# A helical minibinder against a MarR family regulator

A lone tryptophan sits among the leucines and methionines of the binding site on this target, a MarR family winged helix-turn-helix transcriptional regulator from Methanobacteriaceae. The starting design was an 83-residue minibinder that met this surface with three helices.

Target sequence: MLHKNNRKYLNDSLNKYDLNLIQLMCLLTIHNKENITQQDLTDHLFLTKSGITHAIRNLEQNNYLKRTQSKKDGRQYTLSLTPKGEKIIPKLIEINQKWENTMEINKLDERFIEELKDLADKSINLNL

Starting binder sequence: SVKDLFDMLTPIFMYILKVFKEKGLKISPSDLEEFRKLFQRLQSLVEADEATDDEDEKEELEKEAGKVARKIINLMISVIENN

Co-folded model of the target and the binder:
Amino acid sequence: MLHKNNRKYLNDSLNKYDLNLIQLMCLLTIHNKENITQQDLTDHLFLTKSGITHAIRNLEQNNYLKRTQSKKDGRQYTLSLTPKGEKIIPKLIEINQKWENTMEINKLDERFIEELKDLADKSINLNL
Amino acid sequence: SVKDLFDMLTPIFMYILKVFKEKGLKISPSDLEEFRKLFQRLQSLVEADEATDDEDEKEELEKEAGKVARKIINLMISVIENN
Repeated sequence: MLHKNNRKYLNDSLNKYDLNLIQLMCLLTIHNKENITQQDLTDHLFLTKSGITHAIRNLEQNNYLKRTQSKKDGRQYTLSLTPKGEKIIPKLIEINQKWENTMEINKLDERFIEELKDLADKSINLNL
Repeated sequence: SVKDLFDMLTPIFMYILKVFKEKGLKISPSDLEEFRKLFQRLQSLVEADEATDDEDEKEELEKEAGKVARKIINLMISVIENN
């Protein structure tokens, strides 16, 4: 099922590392993109500025990432991973890949669409 | 909870984006902007829900989050069916 089993897997896997979903997405995005700014991260992840700011501060405080003043624009900072951040990346990739493998049987087919329609009906009552 | 909706829909959306890229399919800029507005609204509702202990306010936030989630899901269906 799209909603319960998939969400539980991500939360359980990430709790082992004291990370949440937003933090996972931030770390993987920073890993994959050179010279990404906090604004670029906000735009890429479709999240609020406050949500990204909170996640970045937490990750920086826990030494997963660092901010460096942008060479092109001294008023902006780019984000990069620390050695601690780089060390955890392979496991985060594995977690994300396993989650995607649970989705493989649908591949956006008619069964996937029916699951989405069912989810839309249930979201009115939060019966997930 | 409102967070449960956000945690469930966000990975599904990222998966849809990945499959579209793999198949060479594109989501229109206007649909992408609508997704952005809806997900940012949902995240704001998560933040508001986590910031309050008022059960009546939480109930209203959950109702609004359900409406936003339904719009997200319907947009997902529309984008998939149009390709």

All structures and changes in binding described here were predicted by computation, and none was observed in an experiment. Each mutant was built on and compared with the reference, meaning the best design up to that point. Mutations were always in the binder.

## The patch around target W99

P11Y, in helix 1, was predicted to stabilize the complex. The proline had rested against target L10, L21 and W99. Tyrosine kept those partners, reached target M25 and formed a hydrogen bond with target N96. Nearby, binder T10 and M14 gained packing, while D4, L5 and M8 lost some. The ring probably filled this hydrophobic patch more completely, and removing a proline may also have eased the helix. This mutant became the reference.

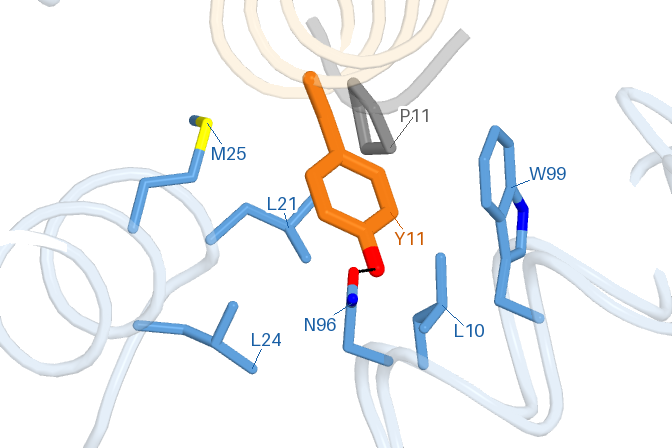
P11Y, with the old side chain in gray, the new one in orange, and target L10, L21, L24, M25, N96 and W99 in blue. Here and below, any dashes link polar atoms that lie close in one sampled model; the text goes by what most predictions agree on, which may be fewer bonds.

## Helix 3 and the target segment from D43 to G51

E81N, near the end of helix 3, was predicted to be harmless, and the reference stayed as it was. Glutamate had leaned on target I113, which the shorter asparagine only grazed, so that contact seemed to matter little.

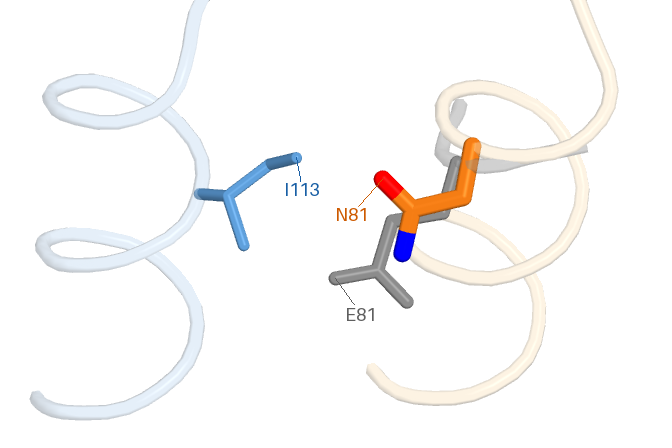
E81N beside target I113.

M14Q and R70A together were predicted to be helpful. In helix 1, glutamine preserved the methionine's packing on target M25 and L45 and added a hydrogen bond to the backbone of target H44. In helix 3, alanine stayed against target I124 but gave up the arginine's salt bridge to target D121. Binder M8 also picked up target L10 and W99. Glutamine can pack with its stem while bonding through its tip, which offers a plausible explanation, although neither mutation was tested alone. Both were carried forward.

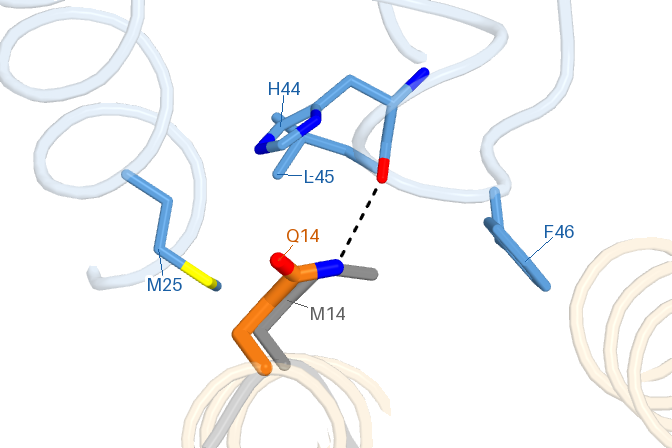
M14Q with target M25, H44, L45 and F46.

The pair D7E and Q43H was predicted to stabilize the complex. The longer glutamate in helix 1 retained target L21 and I22 and extended to N20. In helix 2, histidine kept the glutamine's packing on target L47 and T48 and its hydrogen bonds to the T48 side chain and backbone, while also reaching target G51. Binder L5 gained target L119, and binder Q40 lost its packing on T48. Each substitution enlarged an existing contact, so either could have contributed. The double mutant became the reference.

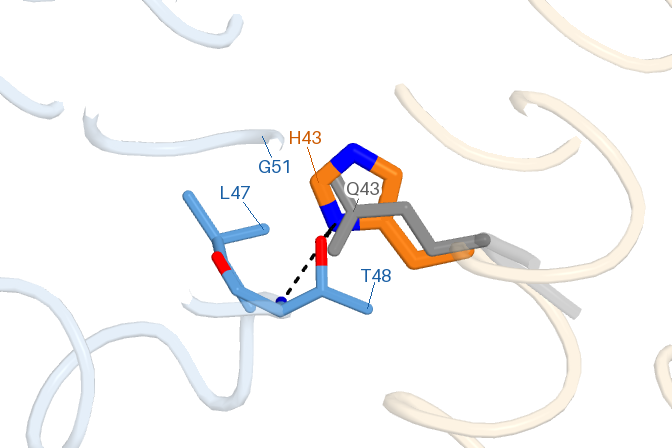
Q43H with target L47, T48 and G51.

L17K, in helix 1, was predicted to be neutral and was not kept. Leucine had made no consistent contact with the target, whereas lysine bonded to the backbone of target H44. However, binder Q14 lost its own bond to that backbone, and the bonds from binder R36 to target D43 and from binder H43 to the target T48 side chain also disappeared. The new bond apparently just offset those losses.

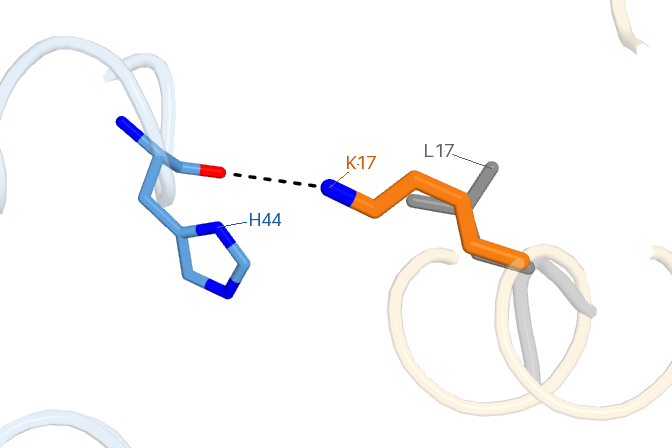
L17K beside target H44.

## The target loops at L108 and F46 and their neighboring helices

Combining I16Y with E81W was predicted to destabilize the complex severely. In helix 1, isoleucine had fitted against target L108 and F112, but tyrosine held only L108. The tryptophan in helix 3 scarcely reached target I113. Binder Y15 shifted from target M103 and L108 toward I105, and binder L5 lost target L128. A bulky ring at position 16 may have displaced its neighbor, though a cost from the tryptophan could not be excluded. Both mutations were dropped.

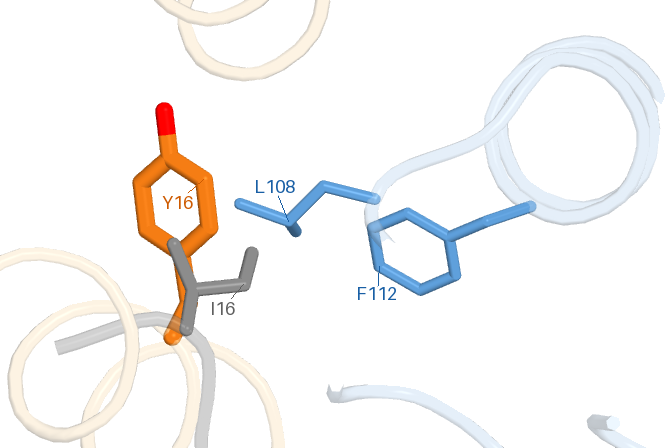
I16Y with target L108 and F112.

L17K paired with N74L was predicted to make little difference, leaving the reference unchanged. Lysine again found the backbone of target H44, and binder R36 again lost its bond to target D43. In helix 3, N74 had only brushed target A120, and leucine found no lasting partner there.

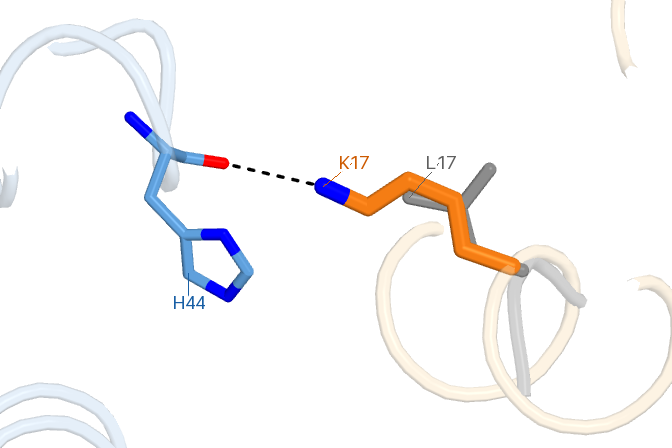
L17K and target H44.

For E47Y with E62Y, the predicted effect was harmful, and neither was retained. Binder E47, in helix 2, had formed hydrogen bonds with target T48, S50 and the backbone of G51. Tyrosine bonded to and lay against G51 but released the others. In helix 3, Y62 settled onto target L126, which glutamate had hardly touched, while binder L5 lost target L119. A carboxylate can accept bonds from neighboring hydroxyls at once, so its loss was a likely, though not isolated, cause.

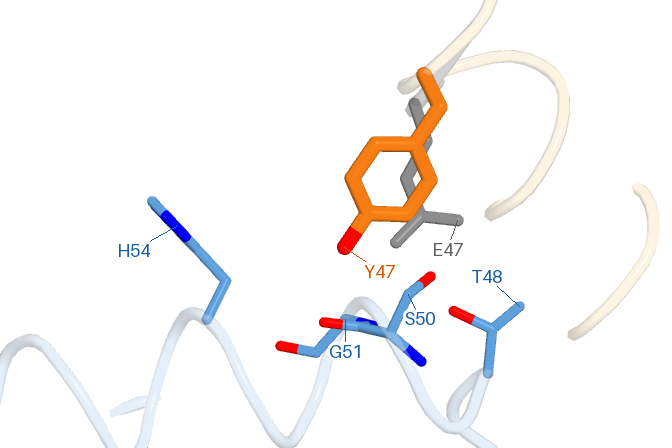
E47Y with target T48, S50, G51 and H54.

## The first turns of helix 1

M8L was predicted to be harmless but was not adopted. Methionine had touched target R7 and L10, and leucine kept only R7. Binder Y11 also covered L10, which may explain the tolerance.

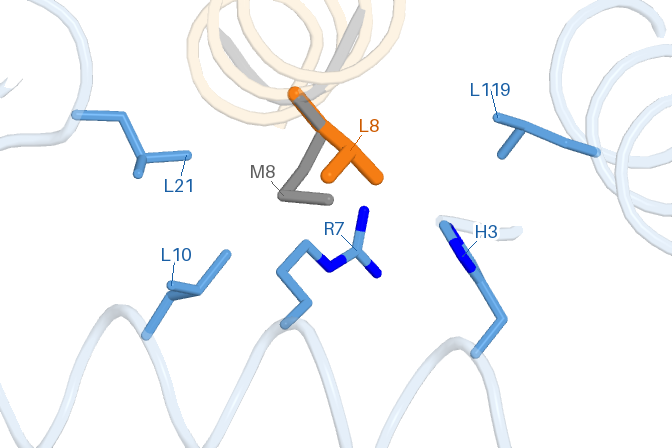
M8L among target H3, R7, L10, L21 and L119.

F6L was predicted to destabilize the complex, so phenylalanine stayed. Its ring had bridged target I22 and L47, whereas leucine held neither. In helix 2, binder H43 lost its packing on target L47 and its bond to the T48 backbone, and binder E47 lost its bond to T48. New packing by binder Y11 and E62 did not compensate. The ring therefore appeared to help seat helix 2 against this target loop as well as making contacts of its own.

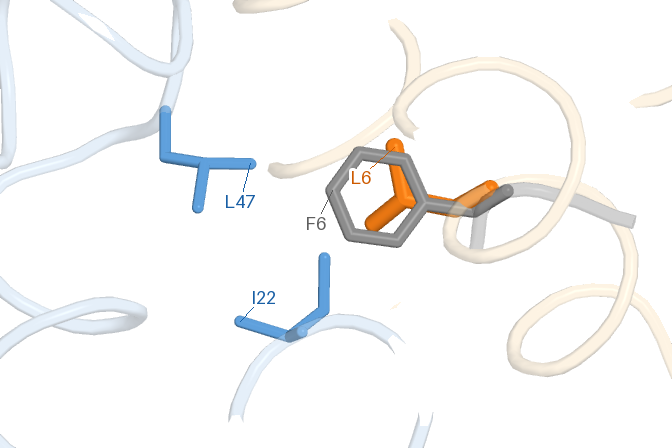
F6L with target I22 and L47.

## The hydrophobic surface from target W99 to L116

Q40E and M76I were predicted to be harmful in combination and were discarded. Position 40, in helix 2, only skimmed target F46, L47 and T48 with either side chain. In helix 3, methionine had lain against target L116, which isoleucine hardly reached. Binder I16 also lost target L108, and binder E22 lost its salt bridge to target K107. The shorter, branched residue may have loosened this surface, but the added charge at position 40 could also have played a part.

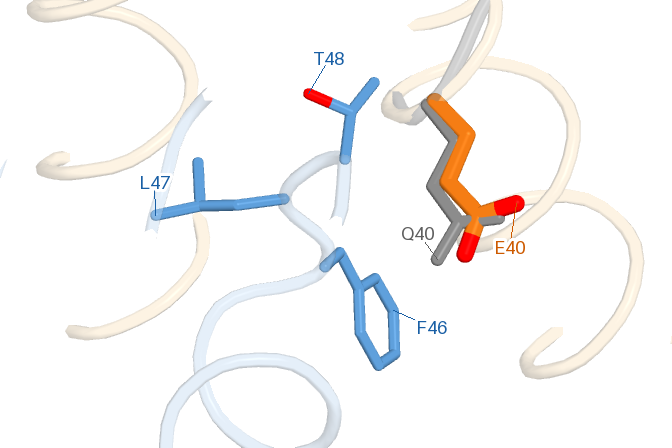
Q40E near target F46, L47 and T48.

I16V was predicted to leave stability about the same, and the reference kept isoleucine. Valine still met both target L108 and F112. Set beside the tyrosine mutant, this suggested that position 16 suited a compact aliphatic side chain.

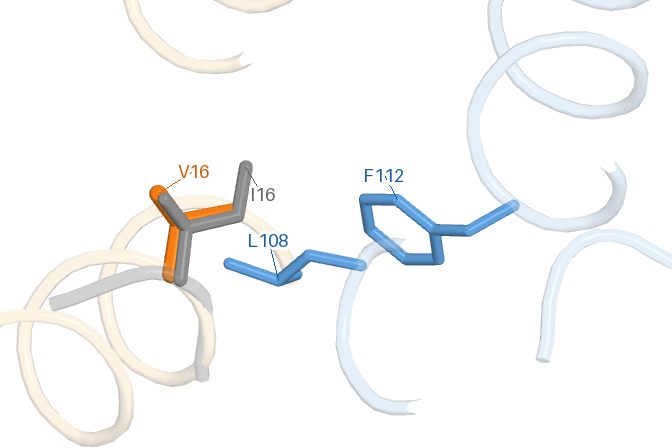
I16V with target L108 and F112.

Y11P together with Y15F was predicted to be very harmful, and both tyrosines stayed. Restoring proline removed the packing on target M25 and the hydrogen bond to target N96. Phenylalanine at position 15 retained target W99, E100, M103 and L108 but lost F112. Binder E7 and T10 also slipped off target I22, although some packing appeared elsewhere. The earlier single mutation at position 11 implicated the proline, while the cost of removing the Y15 hydroxyl remained unresolved.

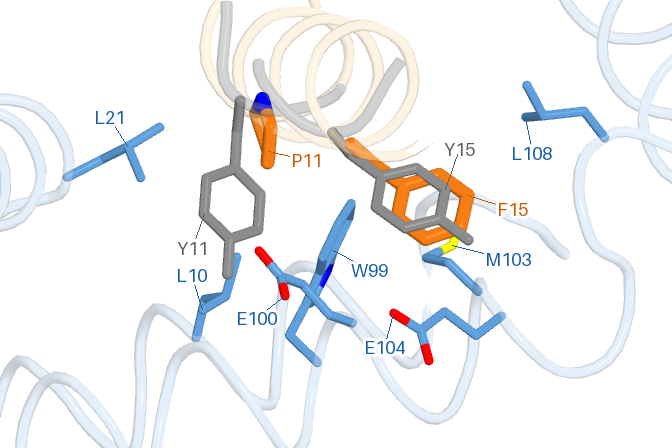
Y15F and Y11P with target L10, L21, W99, E100, M103, E104 and L108.

## Target F46 and the stretch from E110 to L128

F39Y with E81R was predicted to destabilize the complex and was set aside. In helix 2, phenylalanine had packed against target F46, but tyrosine made only glancing contact. Arginine at position 81 kept target I113 and formed a salt bridge with target E110, while coming close to the like charge of target K117. Weaker aromatic packing, charge repulsion or both might have outweighed the new bridge.

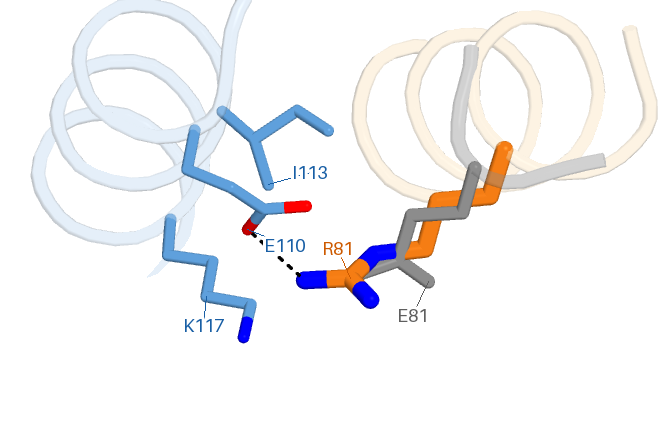
E81R with target E110, I113 and K117.

L9M and I77F were predicted to destabilize the complex strongly, and neither was kept. Position 9, in helix 1, only grazed target L119 before and after. In helix 3, I77 had nestled among target I113, L116 and K117, and phenylalanine lost K117. Further away, binder I12 traded target L2 for F112, binder L5 lost target L128, and the bridge from binder E22 to target K107 broke. An oversized ring could have shifted the whole binder, although the methionine might have contributed too.

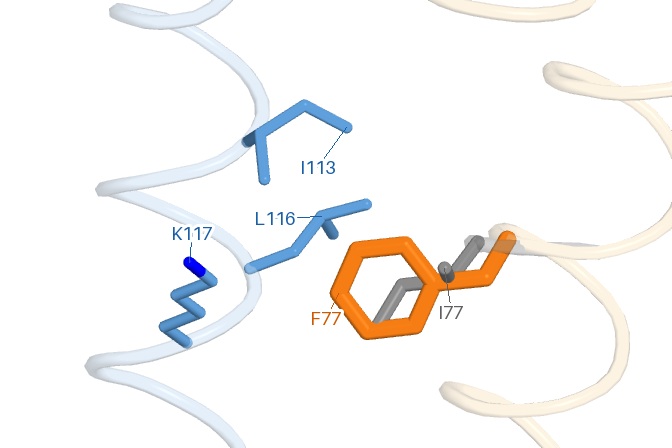
I77F with target I113, L116 and K117.

F39N combined with A70R was predicted to be harmless, without displacing the reference. Asparagine exchanged the ring's packing on target F46 for a hydrogen bond to its backbone, while binder L17 gained contact with F46 and binder Q40 with target L47. These contacts may have made up for the missing ring. Arginine rested on target I124 as alanine had, without recovering its earlier salt bridge. Alanine thus seemed dispensable at position 70, unless the two mutations had opposing effects.

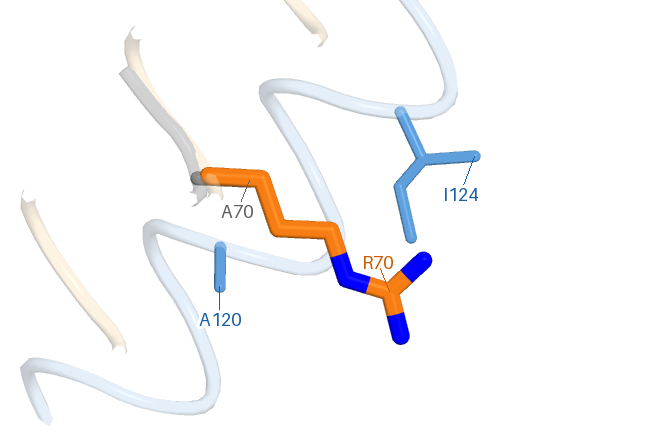
A70R with target A120 and I124.

E47A plus I73T was predicted to be highly harmful and was rejected. Alanine abandoned the glutamate's hydrogen bonds to target T48, S50 and G51. In helix 3, isoleucine had spanned target L116, L119 and A120, whereas the smaller, more polar threonine reached only A120. The bridge from binder E22 to target K107 was lost as well. A polar anchor and a hydrophobic one were weakened together, so their shares of the damage could not be separated.

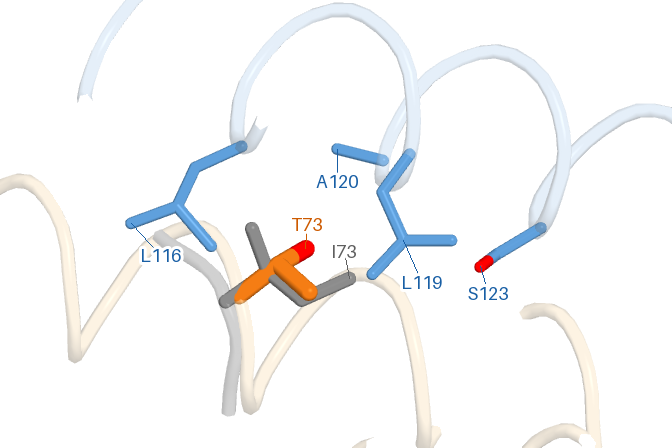
I73T with target L116, L119, A120 and S123.

L32M, in helix 2, was predicted to have no appreciable effect and was not taken up. Methionine made fuller contact with target F46 than leucine had, but binder R36 lost its bond to the backbone of target D43. The two changes may have balanced out.

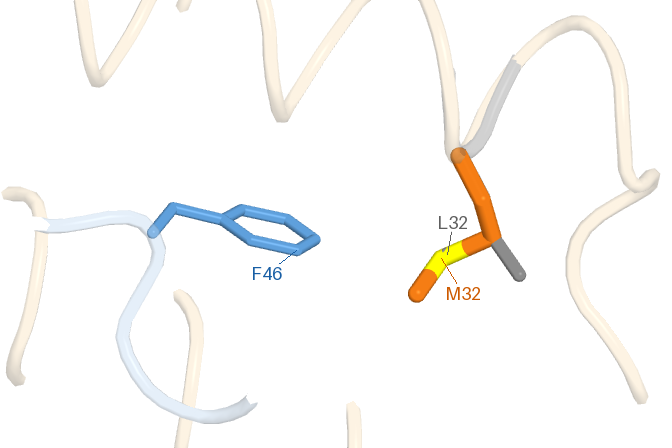
L32M beside target F46.

L5K with K67Q was predicted to be harmful, so the reference stood. Leucine, early in helix 1, had contacted target L119, S123 and L128, and lysine kept only the serine. In helix 3, glutamine gave up the lysine's faint contact with target I124. Placing a charge beside the target's leucines seemed the likelier cause, though it was not tested alone.

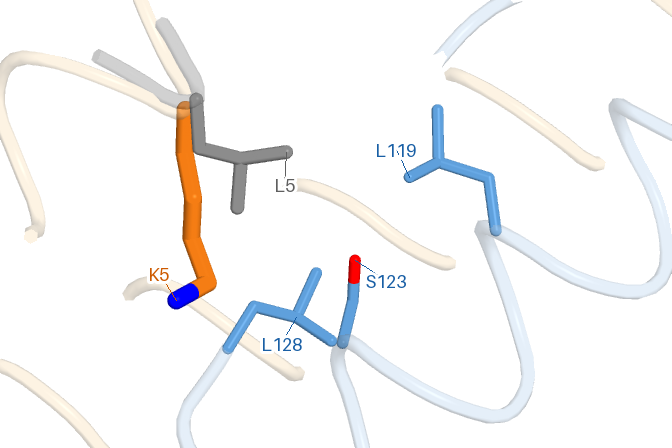
L5K with target L119, S123 and L128.

## The interface as a whole

The best design was the reference established by D7E and Q43H, which also carried P11Y, M14Q and R70A. It was predicted to form a far more stable complex than the starting design, and its interface was modelled with confidence.

Final binder sequence: SVKDLFEMLTYIFQYILKVFKEKGLKISPSDLEEFRKLFQRLHSLVEADEATDDEDEKEELEKEAGKVAAKIINLMISVIENN

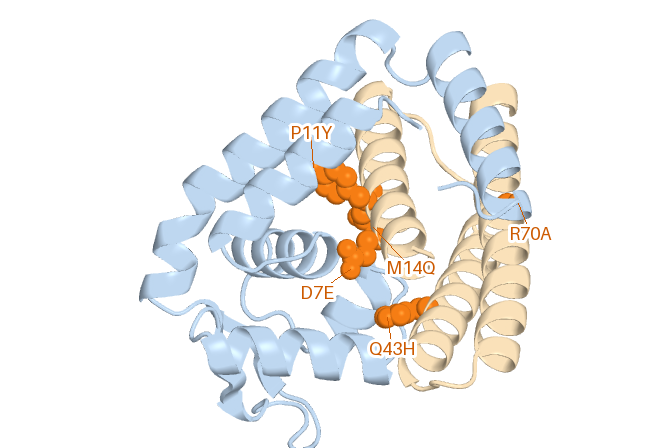
The whole final complex, with the target in pale blue, the binder in pale orange and the side chains that differ from the start as orange spheres.

The predictions favored a binder whose first helix laid aromatic side chains into the target's hydrophobic surface. The clearest evidence was for tyrosine at position 11, packing beside target W99 and bonding to N96, and for phenylalanine at position 6, bridging target I22 and L47. Position 16 accepted isoleucine or valine against target L108 and F112. Paired mutations suggested, less directly, keeping binder L5 and Y15, along with I73, M76 and I77 around target L116.

Along the target segment from H44 to G51, the favored designs combined packing with hydrogen bonding, using glutamine at binder position 14, histidine at 43 and glutamate at 47. They also carried glutamate at 7, reaching target N20, although none of these choices was isolated. Binder positions 8, 17, 32 and 81 each tolerated a substitution without predicted gain.

The predictions argued against proline at binder position 11 and leucine at 6. With the caution due to double mutants, they also disfavored bulky rings at 16 and 77, a charge at 5, a small polar residue at 73 and loss of the carboxylate at 47.